The target is a DJ-1/PfpI domain-containing protein from Candidatus Micrarchaeota.

Target sequence: MRFLIFIPPKDFRDESLSMVKLFFDKWGIRYMVTSYTSSDCMGLHGAVVRPDINTSKVNYEEYDGIVLVDGSGSDEYKLQDYRPLLDLMLLFDQKKRYIISINNTAKIPARANIVNNAKIATDDEESIRLVRLFHGVPSEKPFEMNGNLITIRNSKDVEEAMQVILERIGK

Starting minibinder sequence: MSRFKLSKEQAKKRLNEGYPPAFLRLYEYALKDGDKKKARIYYRLYRASKEKNLDKFIKAVEELA

This is the structural model for those sequences.
Amino acid sequence: MRFLIFIPPKDFRDESLSMVKLFFDKWGIRYMVTSYTSSDCMGLHGAVVRPDINTSKVNYEEYDGIVLVDGSGSDEYKLQDYRPLLDLMLLFDQKKRYIISINNTAKIPARANIVNNAKIATDDEESIRLVRLFHGVPSEKPFEMNGNLITIRNSKDVEEAMQVILERIGK
Amino acid sequence: MSRFKLSKEQAKKRLNEGYPPAFLRLYEYALKDGDKKKARIYYRLYRASKEKNLDKFIKAVEELA
Repeated sequence: MRFLIFIPPKDFRDESLSMVKLFFDKWGIRYMVTSYTSSDCMGLHGAVVRPDINTSKVNYEEYDGIVLVDGSGSDEYKLQDYRPLLDLMLLFDQKKRYIISINNTAKIPARANIVNNAKIATDDEESIRLVRLFHGVPSEKPFEMNGNLITIRNSKDVEEAMQVILERIGK
Repeated sequence: MSRFKLSKEQAKKRLNEGYPPAFLRLYEYALKDGDKKKARIYYRLYRASKEKNLDKFIKAVEELA
């Protein structure tokens, strides 16, 4: 099993990325880090990460899912308008592959129009607005699982959410 | 796939790649929420990462949900 981890080029949430990596390691899930750029990405708290592959070069057939790491960089780079990422959302949803959205990245699947009638966990105000606009249902829960679309309300909820997600995937 | 223990090689890689401020941030979130158990685990992660202590790091990671 192999996942993508998408990070913004700048100001990604370091603690979210760290927790996702640790849980994938604990469960023996391989992953590749991807971003808008091939250059070093810097987190909100100074972590420096070099993506393994540029998102525009990703072959979705090689991956069973994607994690969208949160942070203000997603807003700054308007990643909900980044075509290669939107195309991945559509392809993964169509093929019933996992999409795991953290906090303010919920606007990305919303903008891709894959949240219709889904309960969506996020506490980001702009993401709530877009989820409603695209006929999703904002939720106050720490995370929501709508088939292959999984949303995590806040970075503080990533640990518990990843445990539940990976237990489900392991069955 | 069942959960399994983090290998020594993976733990060493994550410890070397680790960024202590990320774990400190998680600790602060847990304190704010009043979750003392998580706060203790995240503080151990922070300390182990800052000290580059592999054995402490592995133990702390194994305590995560």

However plausible, all structures and binding effects described here were computed, not measured.

## Candidate 1: R3E

Carrying R3E, the binder formed a predicted interaction about as strong as that of its parent, the starting design. Binder Arg3 had rested on target Trp27, close to the like charge of Lys26. Glutamate removed that repulsion but gave up the packing and only grazed Lys26, so the effects may have cancelled. Arg3 stayed.

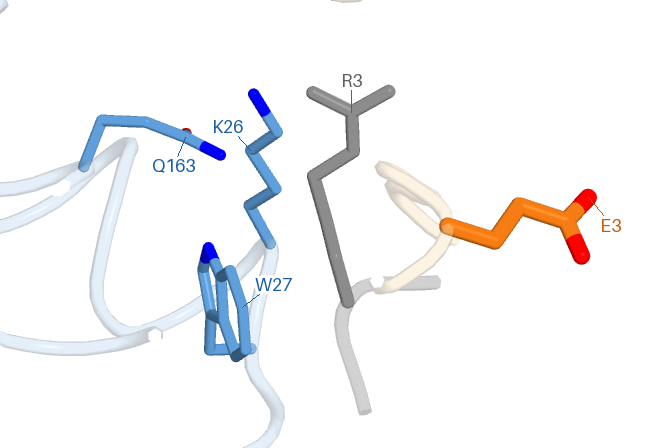
R3E near target Lys26, Trp27 and Gln163, with the old side chain gray, the new one orange and target residues blue. Each close-up shows one of several predicted models, with close polar atoms joined by dashes; the discussion ignores those that don't recur across predictions.

## Candidate 2: M1L

Compared with the parent, M1L produced tighter predicted binding. At the binder's N-terminus, methionine had scarcely reached target Gly170, whereas leucine packed against the target's Met1, Ile29 and Gly170. Its branched, less flexible side chain probably settled more readily on this nonpolar patch. This candidate became the parent.

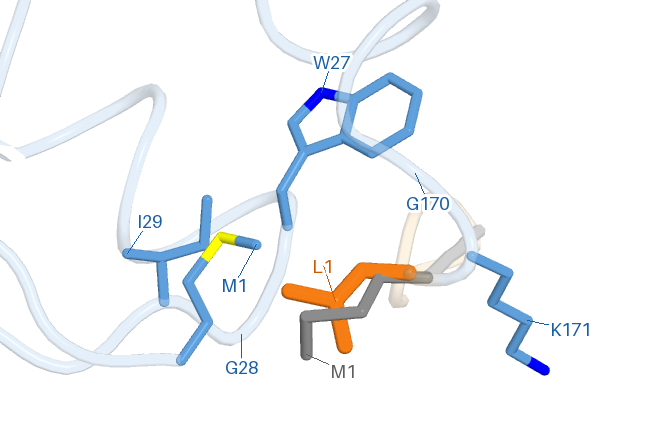
M1L among target Met1, Trp27, Gly28, Ile29, Gly170 and Lys171.

## Candidate 3: A65R

Following A65R, the modelled complex was less stable. The binder's terminal Ala65 had packed against target Glu159 and Gln163, with backbone hydrogen bonds to Lys26 and Glu159. Arginine could not be placed reliably, so the cause is uncertain, though a long, positive side chain may fit poorly beside Lys26. The mutation was dropped.

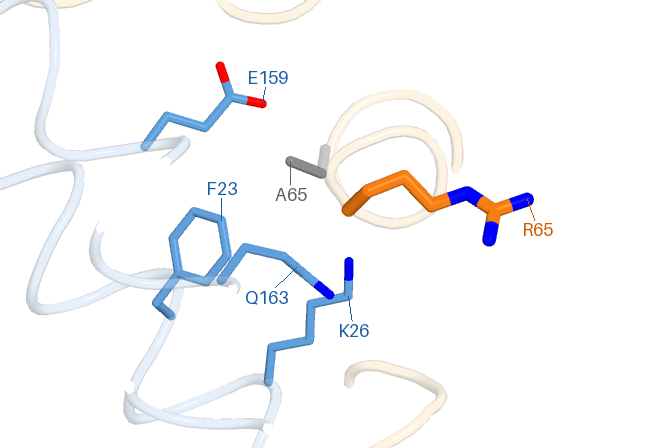
A65R with target Phe23, Lys26, Glu159 and Gln163.

## Candidate 4: F23L

With F23L, the predicted interaction was weaker than the parent's. Phe23, in the binder's second helix, had lain against target Ser18 and Leu22, but leucine only brushed Leu22. The binder shifted, and its Leu1 left target Met1 and Ile29. The larger ring seemed to help seat the binder, and it was retained.

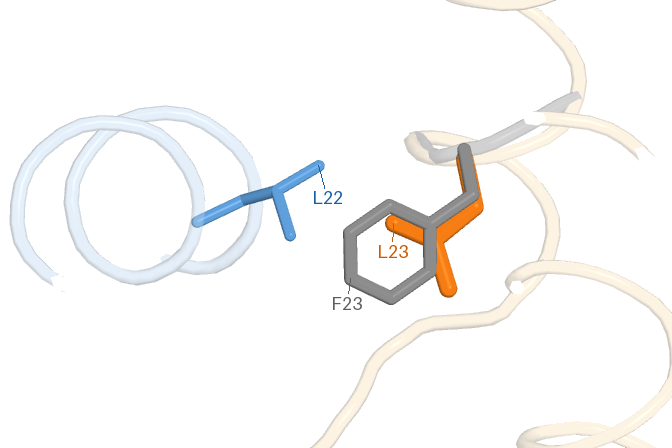
F23L beside target Leu22, with the old binder laid onto the new pose.

## Candidate 5: E17D

E17D gave predicted binding equivalent to the parent's. Glu17, in the binder's first helix, had made only marginal contact with target Lys21, and the shorter aspartate formed a salt bridge with it. Such pairs often add little when they must compete with water, which may explain the tie. Glu17 stayed.

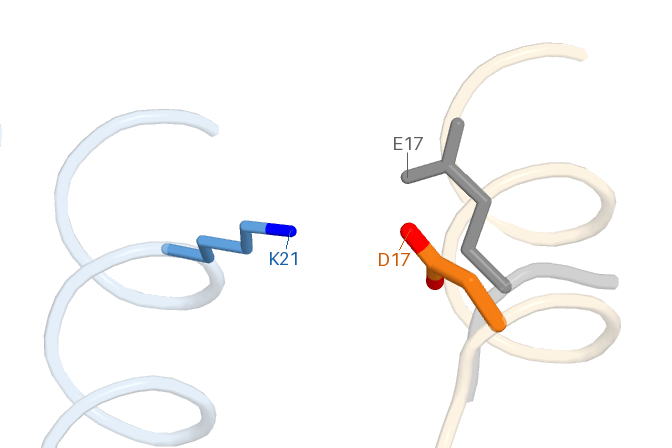
E17D beside target Lys21.

## Candidate 6: Q10M

After Q10M, the complex was predicted to be more stable. Gln10, in the binder's first helix, had hardly met target Asp25, while methionine packed against it. Even a charged residue offers carbon atoms to lean on, and methionine costs less to remove from water than glutamine. Binder Arg25 also gained packing on target Glu15, and binder Lys38 a salt bridge with target Glu160. The mutation was carried forward.

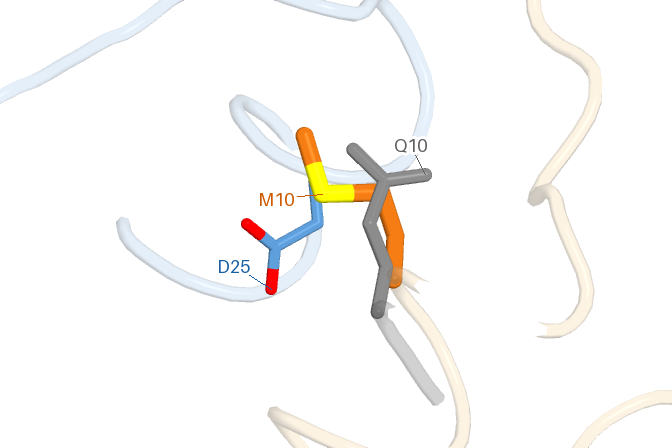
Q10M beside target Asp25.

## Candidate 7: R14Y+Y19F

Carrying R14Y+Y19F, the binder formed a far stronger predicted interaction than the parent. In its first helix, Arg14 had made a salt bridge with target Asp25 and a hydrogen bond to Tyr31, but lay against the similarly charged Lys21. Tyrosine removed that repulsion, packed on target Lys21 and Leu22, and hydrogen-bonded to their backbone and to Asp25.

In the binder's second helix, Tyr19 had contacted target Asp14, His45, Gly46 and Ala47, hydrogen-bonding to the His45 backbone. With no hydroxyl to satisfy, phenylalanine lay instead among target Asp14, Leu17, Ser18, Lys21, Ala47 and Val49, a more hydrophobic setting. Binder Glu17 also gained a backbone hydrogen bond with target Val48, although the salt bridge from binder Lys38 to target Glu160 was lost. Neither mutation was tested alone, so the credit belongs to the pair, which entered the parent.

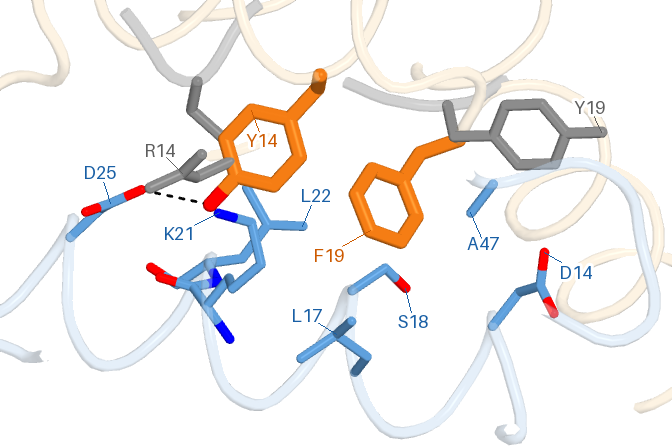
R14Y+Y19F with target Asp14, Leu17, Ser18, Lys21, Leu22, Asp25 and Ala47.

## Candidate 8: D33E

Set against the parent, D33E produced equivalent predicted binding. Aspartate and glutamate at this position in the binder's second helix both formed a salt bridge with target Lys156, whose flexibility presumably absorbed the difference in length. Asp33 was kept.

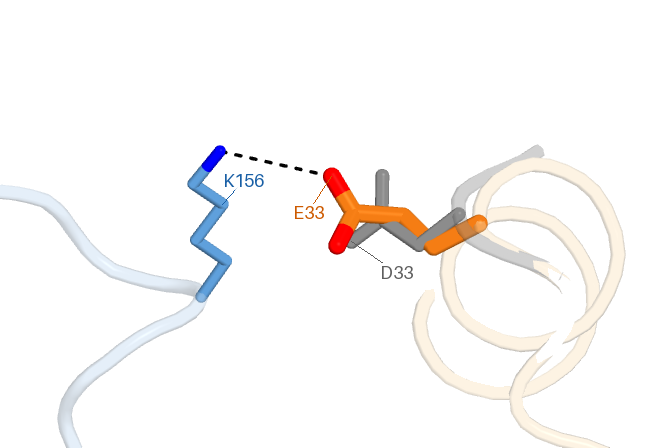
D33E beside target Lys156.

## Candidate 9: L6T

Following L6T, the modelled complex was much less stable. Leu6, in the binder's N-terminal loop, had packed on target Asp25, while the shorter, more polar threonine merely skimmed Lys26. Binder Leu1 also lost target Gly170, and binder Phe4 lost its backbone hydrogen bond with target Lys26. Leucine apparently anchored the whole loop, and it stayed.

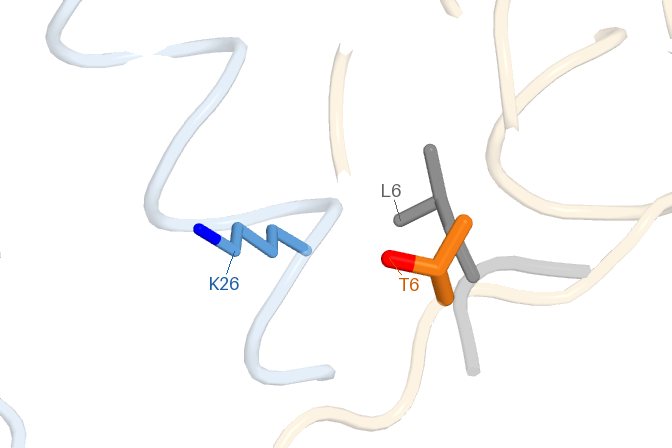
L6T near target Lys26, with the old binder laid onto the new pose.

## Candidate 10: L64F

With L64F, the predicted interaction was far weaker than the parent's. Leu64, in the binder's last helix, had packed on target Phe23 and hydrogen-bonded through its backbone to Lys26. Phenylalanine reached target Met19, Leu22 and Phe23 but lost that bond. Binder Phe4 also came away from the target Lys26 backbone, and binder Leu1 from target Gly170. The bulky ring may have won its local contacts by prying other parts loose. It was discarded.

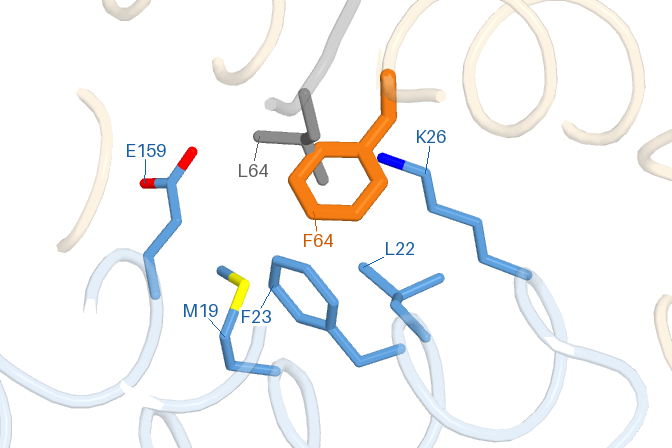
L64F among target Met19, Leu22, Phe23, Lys26 and Glu159.

## Candidate 11: Y42F

Relative to the parent, Y42F produced tighter predicted binding. Tyr42, in the binder's third helix, had packed on target Met19 and hydrogen-bonded to Glu159. Phenylalanine packed on both, suggesting that the hydroxyl had not repaid the cost of leaving water. Elsewhere, binder Phe4 and Glu62 gained a hydrogen bond and a salt bridge, respectively, to target Lys26, and binder Phe23 traded target Leu22 for Met19. This candidate became the parent.

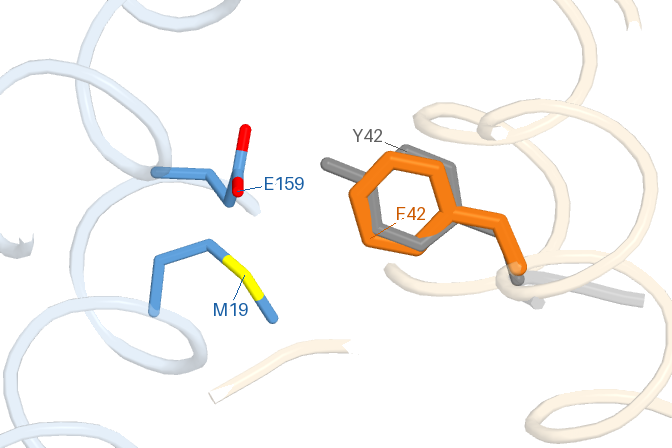
Y42F beside target Met19 and Glu159.

## Candidate 12: A65P

After A65P, predicted stability was about the same. Binder Ala65 now lay against target Phe23 and Lys26; proline instead packed on Gln163 and made a backbone hydrogen bond to Lys26. That lysine gained bonds to binder Val61 and Leu64 as well, but lost those to Phe4 and Glu62, in what looked like an even exchange. Ala65 stayed.

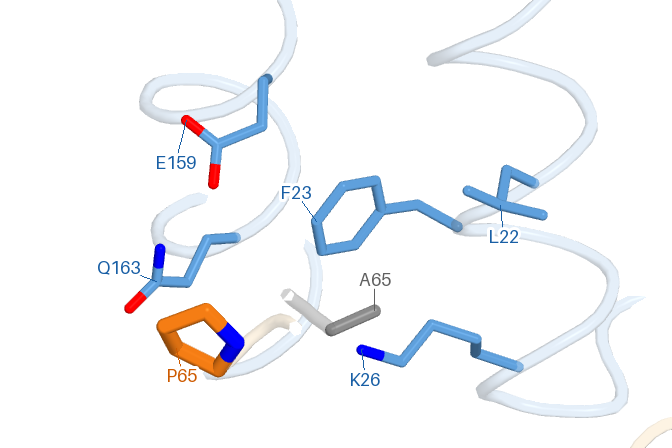
A65P with target Leu22, Phe23, Lys26, Glu159 and Gln163.

## Candidate 13: R3P

Carrying R3P, the binder matched the parent's predicted interaction. In this parent, Arg3 packed on target Trp27 and formed a salt bridge with Glu167. Proline gave up the bridge but packed on target Lys26 and Trp27. As with R3E, the positive charge appeared dispensable, but the mutation was not adopted.

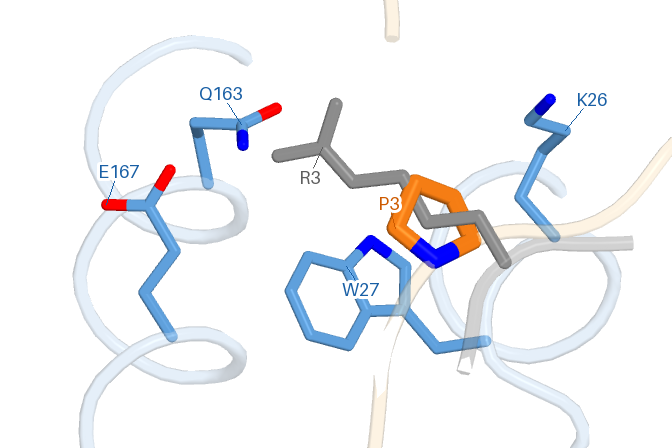
R3P with target Lys26, Trp27, Gln163 and Glu167.

## Candidate 14: R3K+E17Q

Compared with the parent, R3K+E17Q produced much looser predicted binding. Binder Lys3 packed on target Lys26 and Trp27 without bridging to Glu167. Binder Glu17 had by now formed a salt bridge with target Lys21 and packed on Val49. Glutamine kept the backbone bond to target Val48, but reduced the bridge to a hydrogen bond, and both it and binder Phe19 lost Val49. Since position 3 had tolerated other changes, the lost charge at 17 is the likelier cause, though it was never isolated. Both mutations were dropped.

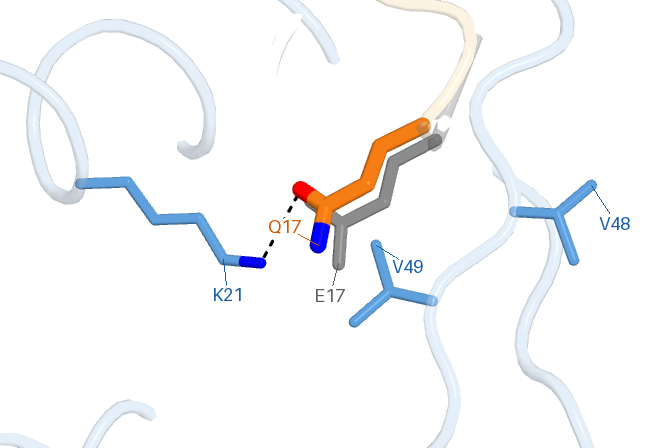
E17Q with target Lys21, Val48 and Val49.

## Candidate 15: L26I

Following L26I, the modelled complex was about equally stable. In the binder's second helix, leucine and isoleucine both packed on target Glu15 and Met19, so either aliphatic shape seemed adequate. Nearby, binder Lys38 gained a hydrogen bond to the target Lys156 backbone, while binder Tyr29 lost its bond to target Glu15. Leu26 was retained.

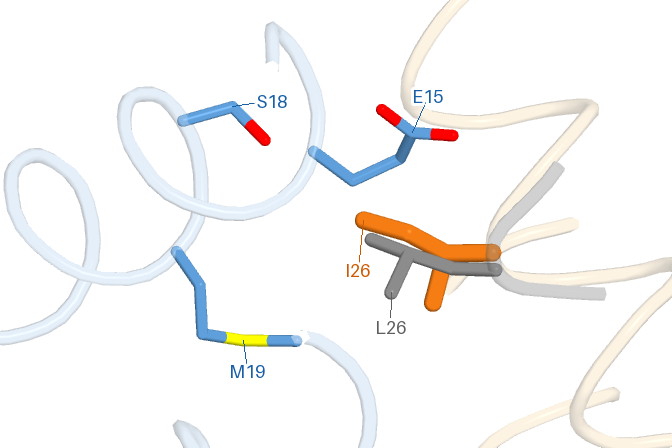
L26I with target Glu15, Ser18 and Met19.

## Candidate 16: S2H+A65P

With S2H+A65P, the predicted interaction matched the parent's. Like the serine before it, binder His2 only skirted target Lys26, Trp27 and Gly28. Binder Pro65 again packed on target Gln163 and rearranged the bonds around Lys26. The result resembled A65P alone, suggesting that histidine added little. Neither mutation was kept.

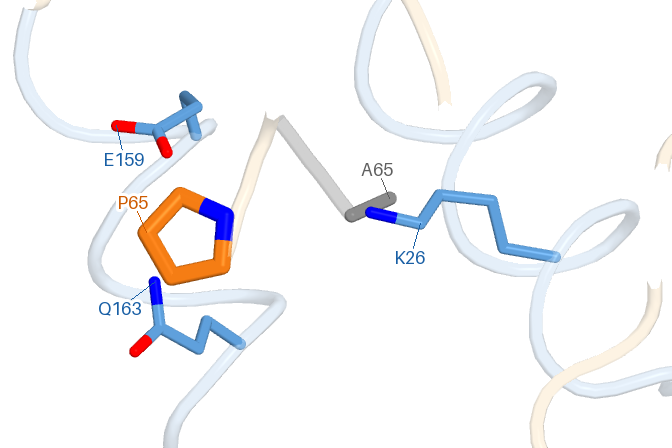
A65P with target Lys26, Glu159 and Gln163, with the old binder laid onto the new pose.

## Candidate 17: L6P

L6P gave looser predicted binding than the parent. Binder Leu6 had packed on target Asp25 and Lys26, but proline made no lasting contact. Binder Leu1 and Phe4 both left target Trp27, and Phe4 lost a hydrogen bond to target Lys26. As with threonine, a shorter side chain seemed to unmoor the loop. Leu6 stayed.

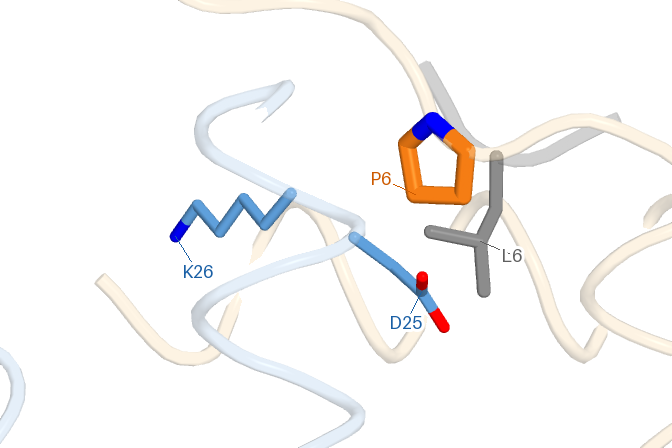
L6P near target Asp25 and Lys26.

## The final design

The best design was candidate 11, carrying M1L+Q10M+R14Y+Y19F+Y42F. It had a confidently modelled interface and was predicted to bind far better than the starting design.

Final sequence: LSRFKLSKEMAKKYLNEGFPPAFLRLYEYALKDGDKKKARIFYRLYRASKEKNLDKFIKAVEELA

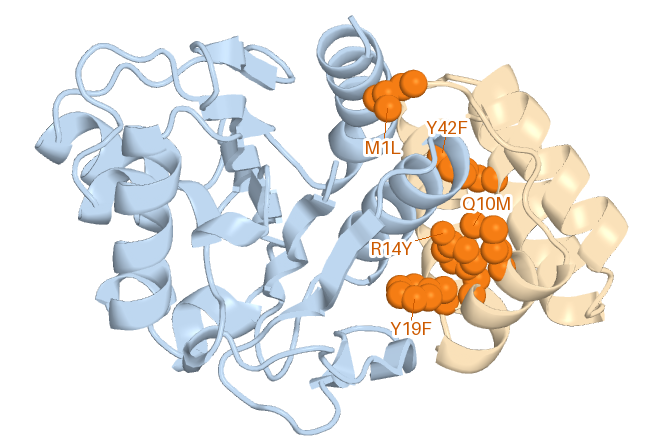
The final complex, with the target pale blue, the binder pale orange and side chains that differ from the start as orange spheres.

## What the predictions favor

The predictions favor nonpolar coverage of the target helix running from Asp14 to Trp27. Binder Tyr14 and Phe19, supported only as a pair, suit the surface around target Lys21. Near target Met19, phenylalanine is preferred at binder positions 23 and 42, leucine at 64, and leucine or isoleucine at 26. Binder Leu6 and Met10 cover target Asp25, while Leu1 and Phe4 hold the region around target Trp27 and Ile29.

An acidic residue at binder position 17, facing target Lys21, appears worth keeping, and either acid serves at 33, facing target Lys156. Positions 2 and 3 look tolerant, and 65 accepts alanine or proline. The predictions argue against threonine or proline at 6, leucine at 23, phenylalanine at 64, arginine at 65, and the combination R3K+E17Q.